The site on this non-specific lipid-transfer protein posed a problem of mixed chemistry. Its helices presented nonpolar side chains among lysines, serines and asparagines, so a binder had to cover greasy surface while leaving the neighboring polar groups either a partner or access to water.

Target sequence: MESVAATCVLMILVTSVTNSEATISSCSDVIKNLKPCVNYLMSGSGKPPGPCCSGVKALAAAAATSADKKTACNCIKSTSKSLNINSQLAQALPGNCGISLPISVSPNADCSKVG

Starting minibinder, 71 residues: SEEDEAVARLFEEVLRMVERIARERPGSPEAEKAENIAAAASVFLDDDDPEMRRLGRRALERLMRLVEELQ

The two are predicted to dock like this:
């Protein structure tokens, strides 16, 4: 894994093509990252699957601007309600993945406060 | 399958309604919500896993109710 070299190149590209490689450009991107979590969030217990936590980390890394965070927040909120996601598991998801971040996966999030 | 084809036709019709709402109410929270649920439905309906496709149909049903309320 060339994470150090890729990070340097990505930082240069991000200033040029921000939100197109490792960024949030649409609700579809958010959903694709969080899709591995959905079964856990609906009826699971214990710990989220590894791919779920990888998706949460990728989403956190991609949410660079206040607008990106609001887009992700609104996307997650709308989608969570339509799928009857367990709100307690969703609120706990970043912590259960070992991630501390301001982006909520909860259907009850106040998206006006992200940023 | 026959069910998948019927769902796809229904989703296409609902997407036209979502597009209409977005044109009539550009930038509105209602249009954004409908577009977000449509995006979720598309991603789940396109999955190889029947359980994910079932969640996509659930999202589509919720989208239909929202579109009806907005008309």
């Amino acid at each position: 894994m060339e994470s150090v070299a890729a990070t340097c190149v990505l930082m240069i590209l991000v200033t040029s093509v921000t939100n197109s490689e490792a960024t949030i450009s649409s609700c579809s991107d958010v959903i694709k990252n969080l899709k591995p979590c959905v079964n856990y969030l609906m009826s699971g217990s214990g710990k989220p699957p590894g791919p779920c936590c990888s998706g949460v980390k990728a989403l956190a890394a991609a949410a660079a601007t206040s607008a990106d965070k609001k887009t992700a927040c609104n996307c997650i909120k709308s989608t969570s309600k339509s799928l009857n996601i367990n709100s307690q598991l969703a609120q706990a998801l970043p912590g259960n993945c070992g991630i501390s971040l301001p982006i909520s996966v909860s259907p009850n999030a106040d998206c006006s406060k992200v940023g | 399958s026959e069910e998948d084809e019927a769902v796809a036709r229904l989703f296409e019709e609902v997407l036209r309604m979502v597009e209409r709402i977005a044109r009539e109410r550009p930038g509105s929270p209602e249009a954004e919500k409908a577009e977000n649920i449509a995006a979720a439905a598309s991603v789940f309906l396109d999955d190889d896993d029947p359980e994910m496709r079932r969640l996509g149909r659930r999202a589509l049903e919720r989208l239909m109710r929202l579109v009806e309320e907005l008309q």

Binding was never measured; all structures and outcomes here are computed predictions. The binder initially faced the target with helix 2, helix 3 and the loop between them. In each round, a script made one or more replacements in the best design so far.

## Round 1: V43→L + D47→Y + R58→W

In the starting binder, V43 on helix 2 sat against target S28, I31 and K32, and loop residue D47 formed a salt bridge with target K35. R58 on helix 3 only grazed target S82, L83 and N84. The three replacements were predicted to impair binding severely and were dropped. The variant had no reliable placement on the target. Crowding by leucine or loss of the charge pair could have been responsible, but the effects could not be separated.

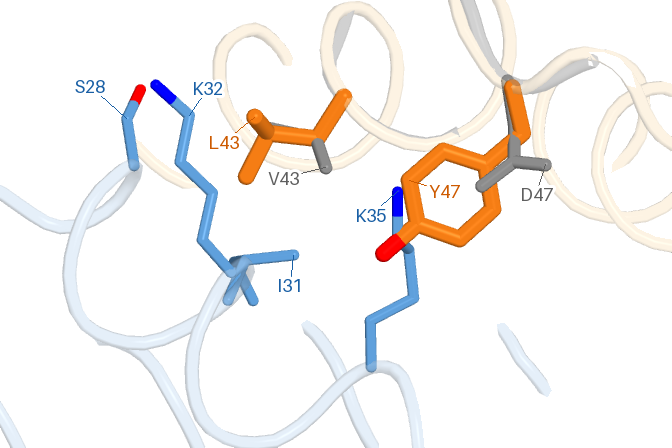
V43→L + D47→Y laid onto the earlier design's pose, with old side chains gray, new ones orange, and target S28, I31, K32 and K35 blue. Here and below, any dashes link polar atoms that lie close in one sampled model; the text follows the consensus of the predictions, so the two can differ.

## Round 2: E32→Q

Binder E32 on helix 2 rested against target N74, and glutamine offered the same length without the charge. Predicted binding was essentially unchanged, so the starting design stayed. Q32 still met target N74, suggesting that this contact did not need an acid.

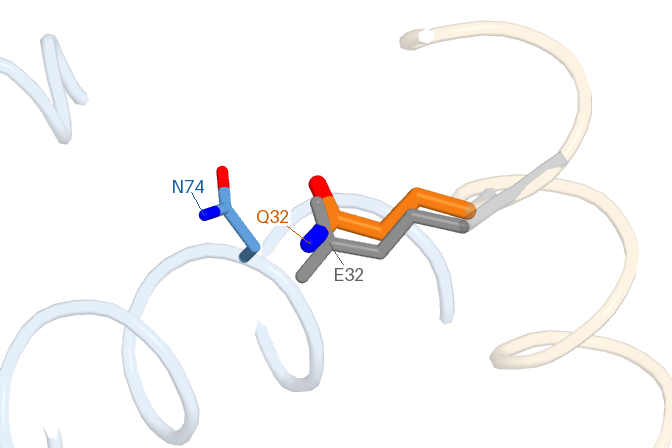
E32→Q beside target N74.

## Round 3: L55→F

On helix 3, binder L55 covered target V38 and M42. The calculation had no clear preference between leucine and phenylalanine, and leucine remained. The ring kept both contacts and also reached target N39, but extra nonpolar surface beside a polar amide apparently added little.

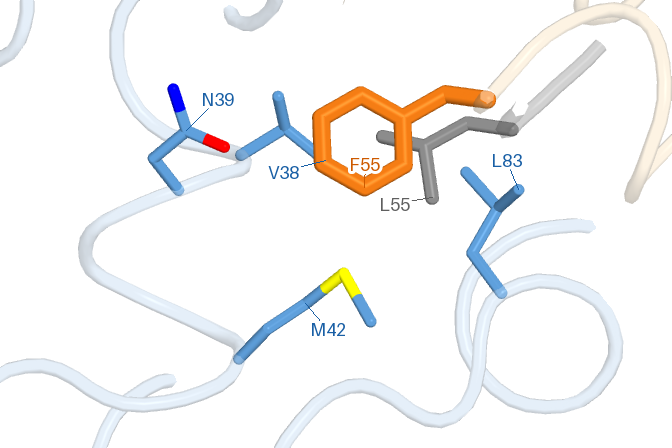
L55→F with target V38, N39, M42 and L83.

## Round 4: F44→V + D47→R + M52→Q

Binder F44 on helix 2 lay among target I31, K35, V38 and L83. Nearby, D47 paired with target K35, and M52 on helix 3 leaned on target K35 and V38. This combination was strongly disfavored by the calculation and was discarded. No dependable bound arrangement emerged. Valine may have underfilled the nonpolar patch, and arginine may have repelled the lysine, though neither was tested alone.

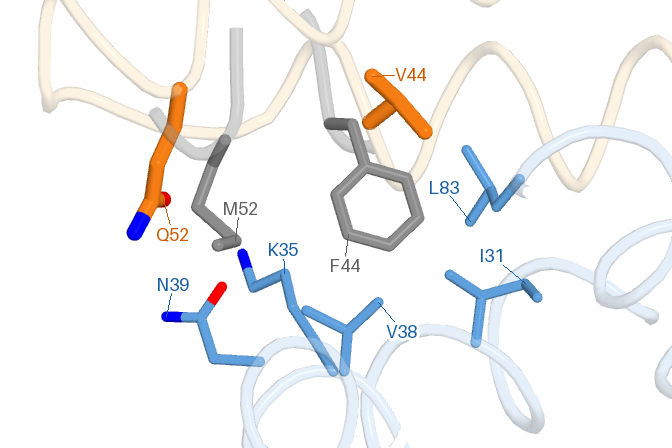
F44→V + M52→Q superimposed on the earlier design's pose, with target I31, K35, V38, N39 and L83.

## Round 5: A39→E

The methyl group of binder A39, on helix 2, touched target C27. Glutamate here was predicted to strengthen binding, and the variant became the best design so far.

E39 kept that contact and added hydrogen bonds to the backbone of target C27 and S28, as well as to the S28 side chain. These residues begin a target helix, where backbone NH groups lack their usual partners. A carboxylate is well suited to capping such a helix end, which probably explained the gain.

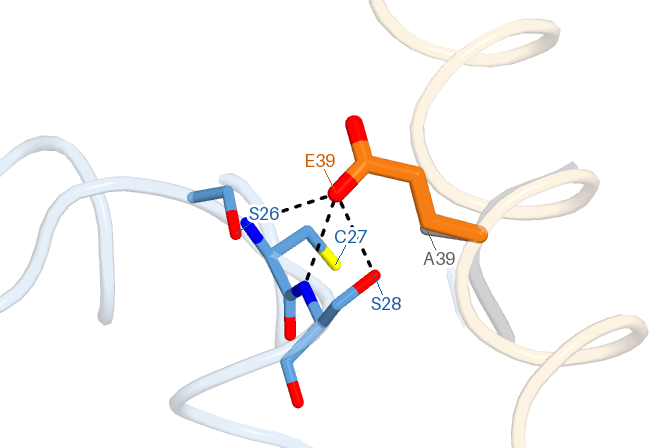
A39→E next to target S26, C27 and S28.

## Round 6: V43→T + M52→T + L55→M

Binder V43 now contacted target S28, I31, K32 and K35. M52 lay against target K35 and V38, and L55 against target V38 and M42. The variant underperformed in silico by a wide margin and was not kept.

T43 retained only target I31 and T52 only target K35, whereas M55 preserved leucine's contacts. Binder E39 also lost its hydrogen bond to the target S28 side chain. Thinner packing around the two polar threonines was a plausible cause.

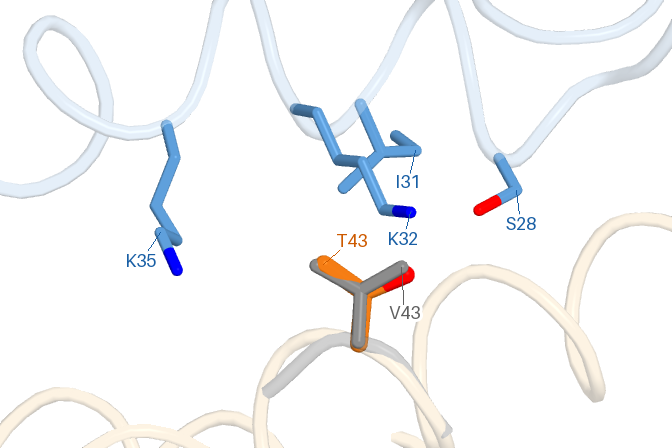
V43→T among target S28, I31, K32 and K35.

## Round 7: E32→Q

Binder E32, still against target N74, was again replaced by glutamine, this time with E39 present. The variant performed about equally in silico, and E32 stayed. Q32 made no persistent contact with the target, which implied that touching target N74 contributed little.

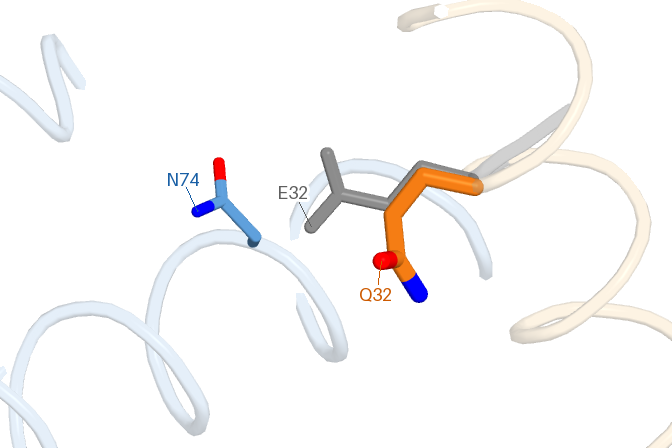
E32→Q shown with target N74.

## Round 8: E32→Q + K33→Q + D47→E

On binder helix 2, E32 touched target N74 and K33 touched target S78, while D47 held its salt bridge to target K35. Together the replacements were predicted to weaken binding, and none was carried forward.

E47 maintained the bridge, but Q32 had no lasting partner and Q33 only brushed target S78. Binder N36 lost its hydrogen bond and packing with target S78, and A40 lost target T79. Since E32→Q alone had been neutral, this loosening along helix 2 probably involved the other replacements.

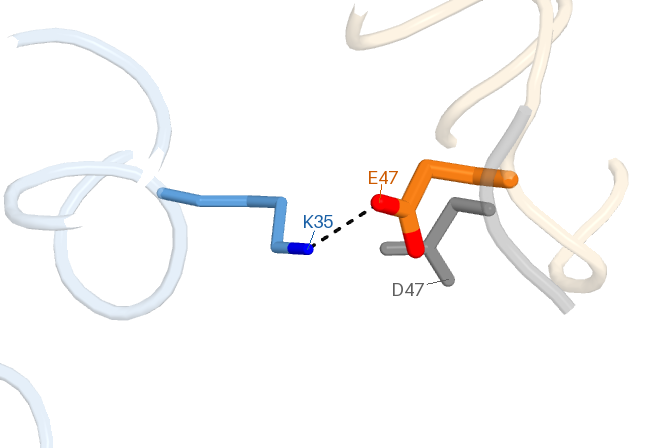
D47→E alongside target K35.

## Round 9: K33→R + N36→S + L55→R

Binder N36 on helix 2 nestled against target C27, C75 and S78 and hydrogen-bonded to that serine, which K33 also touched. L55 covered target V38 and M42. The calculation heavily disfavored the new trio, which was set aside. The binder could not be placed with any certainty. Serine may have been too short to fill in for asparagine, or arginine may have suited the nonpolar patch poorly.

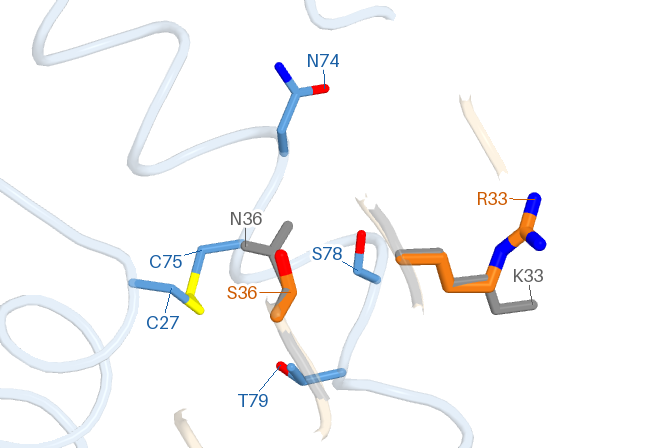
N36→S + K33→R overlaid on the earlier design's pose, with target C27, N74, C75, S78 and T79.

## Round 10: E13→I

Binder E13 sat on helix 1, without sustained contact with the target. Isoleucine was predicted to leave binding much as it was and was not adopted. It did not engage the target either, as expected for a position away from the interface.

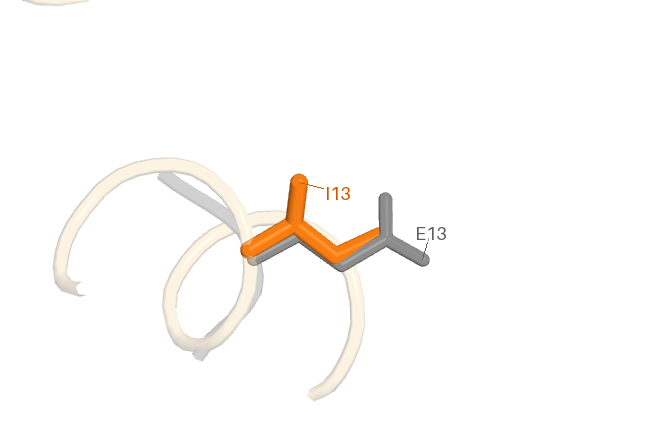
E13→I, with no target residue near enough to draw.

## Round 11: L55→N + E61→R + R62→Y

All three positions lay on binder helix 3. L55 covered target V38 and M42, E61 had no regular target partner, and R62 touched target S82 and hydrogen-bonded to the backbone of target K81. The variant outperformed the best design so far in silico and took its place, retaining E39.

N55 formed a hydrogen bond with target N39, Y62 lay against target K81 and S82, and R61 stayed out of contact. Binder I37 gained packing against target S78 and S82, and R58 against target M42, while N36 lost target S78 and M52 lost target V38. The amide pairing and the broad ring may have seated the helices better, but no single replacement could be credited.

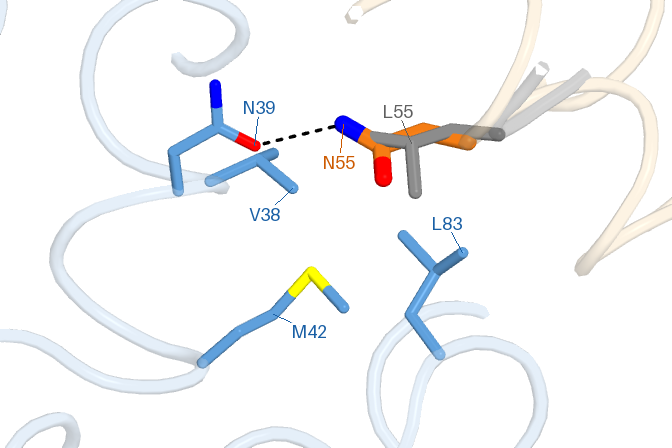
L55→N near target V38, N39, M42 and L83.

## Round 12: E51→R

Binder E51 on helix 3 made only glancing contact with target N39. Reversing its charge was neither favored nor disfavored by the calculation, so glutamate remained. R51 was just as marginal, probably too peripheral for its charge to matter.

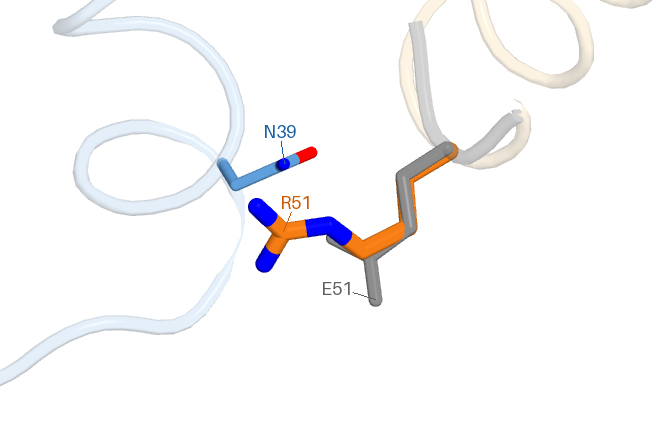
E51→R beside target N39.

## Round 13: Y62→L

The ring of binder Y62 spanned target K81 and S82. Leucine was predicted to weaken binding greatly, and tyrosine was retained.

L62 reached only target S82. Binder N55 exchanged its hydrogen bond to target N39 for contact with target L83, I37 lost target S82, and R58 lost target M42. That one replacement disturbed so much suggested that tyrosine helped set the position of the wider interface, a job a smaller aliphatic side chain apparently could not do.

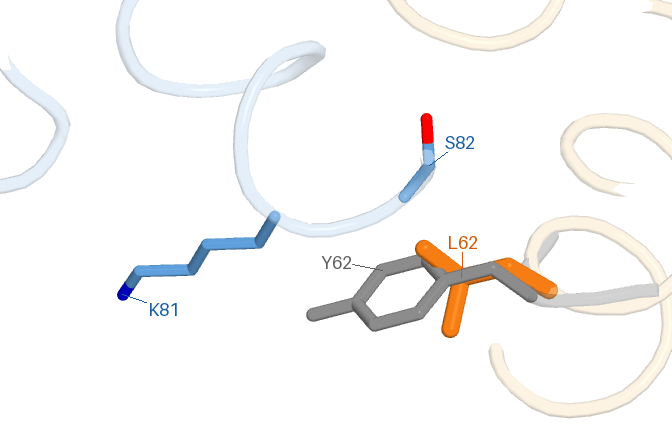
Y62→L with target K81 and S82.

## Round 14: E51→D

Binder E51, at the fringe of target N39, was shortened to aspartate. No appreciable change in binding was predicted, and the replacement was not kept. D51 skimmed the same residue, reinforcing the impression of a tolerant position.

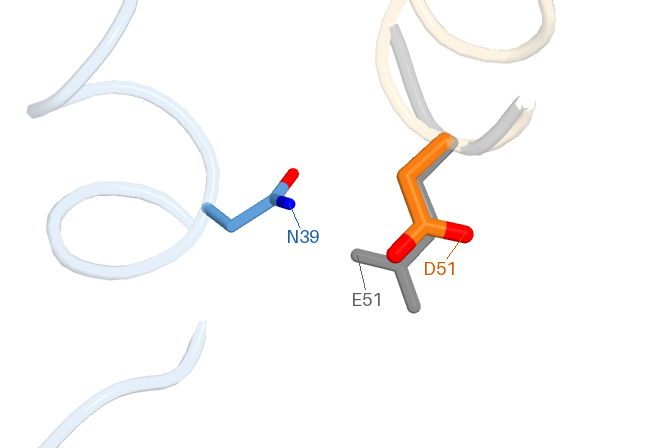
E51→D near target N39.

## Round 15: A40→I + E51→Y + R58→Y

Binder A40 on helix 2 fitted against target I31 and T79, E51 grazed target N39, and R58 lay across target M42 and L83. With all three replaced, the design underperformed in silico and was rejected.

I40 added target C27 and S78 to its contacts, Y51 stayed peripheral, and Y58 kept only target M42. Binder E32 lost its packing with target N74, and N36 with target C75. The bulkier isoleucine may have wedged helix 2 outward, although the change at binder position 58 could also have contributed.

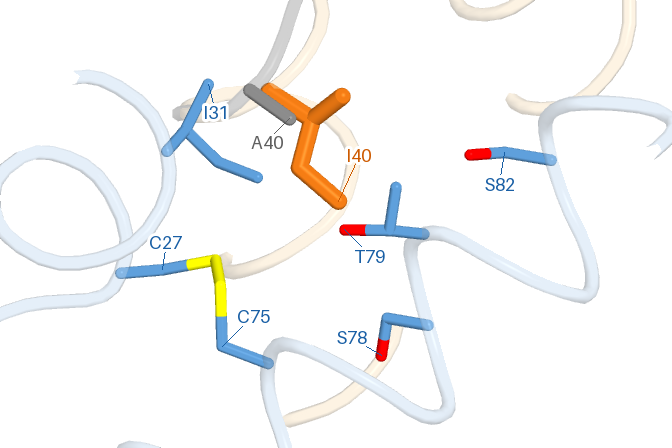
A40→I amid target C27, I31, C75, S78, T79 and S82.

## Round 16: E32→D

By this stage binder E32 both touched target N74 and hydrogen-bonded to it. Aspartate came out about level in the calculation, leaving the best design so far in place. The shorter acid had no stable target contact, so the hydrogen bond was probably worth little, perhaps because water could substitute.

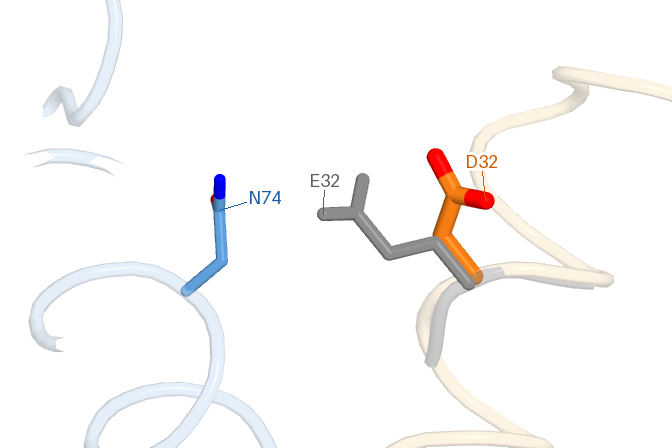
E32→D next to target N74.

## Round 17: E39→D + F44→H + R58→E

Binder E39 capped the target helix at C27 and S28, F44 lay among target I31, K35, V38 and L83, and R58 covered target M42 and L83. The replacements were predicted to impair binding sharply and were abandoned. There was no trustworthy complex from which to read new contacts. A shorter cap, a more polar ring and an acid beside nonpolar residues were all possible causes.

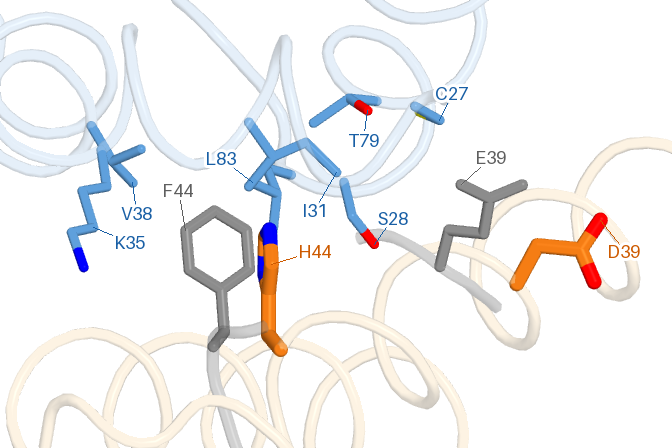
F44→H + E39→D with target C27, S28, I31, K35, V38, T79 and L83.

## What the target wanted

The overall best design carried A39→E + L55→N + E61→R + R62→Y. It far outperformed the starting binder in silico, and its interface was predicted with confidence.

Final sequence: SEEDEAVARLFEEVLRMVERIARERPGSPEAEKAENIAEAASVFLDDDDPEMRRNGRRALRYLMRLVEELQ

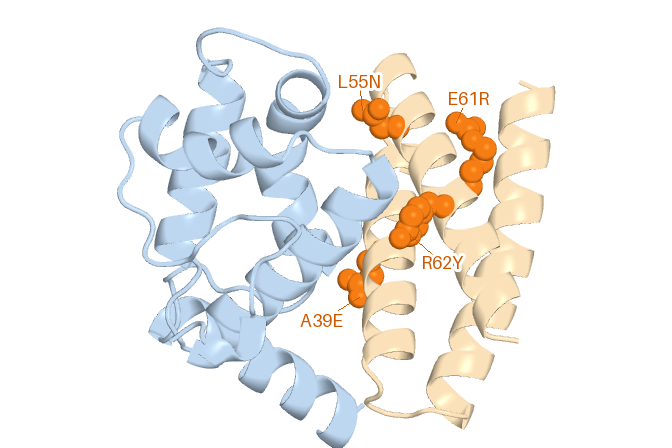
The whole final complex, with the target pale blue, the binder pale orange and the side chains that differ from the start as orange spheres.

The predictions favored a nonpolar center on binder helix 2: small A40, branched V43 and aromatic F44 gathered around target I31, with N36 and I37 packing alongside. Polar partners surrounded it. The clearest gain came from glutamate at binder position 39, capping the target helix at C27 and S28, while D47 paired with target K35.

On binder helix 3, the favored combination placed an amide at 55 opposite target N39, arginine at 58 across target M42 and L83, and tyrosine at 62 against target K81 and S82. Binder positions 13, 32 and 51 were indifferent to the single replacements tried.

The predictions argued most directly against trading the binder's Y62 for leucine. They also disfavored sets that enlarged A40, shortened N36 or E39, made V43, F44 or M52 smaller or more polar, or removed the acid at 47, though those cautions rested on replacements made in combination.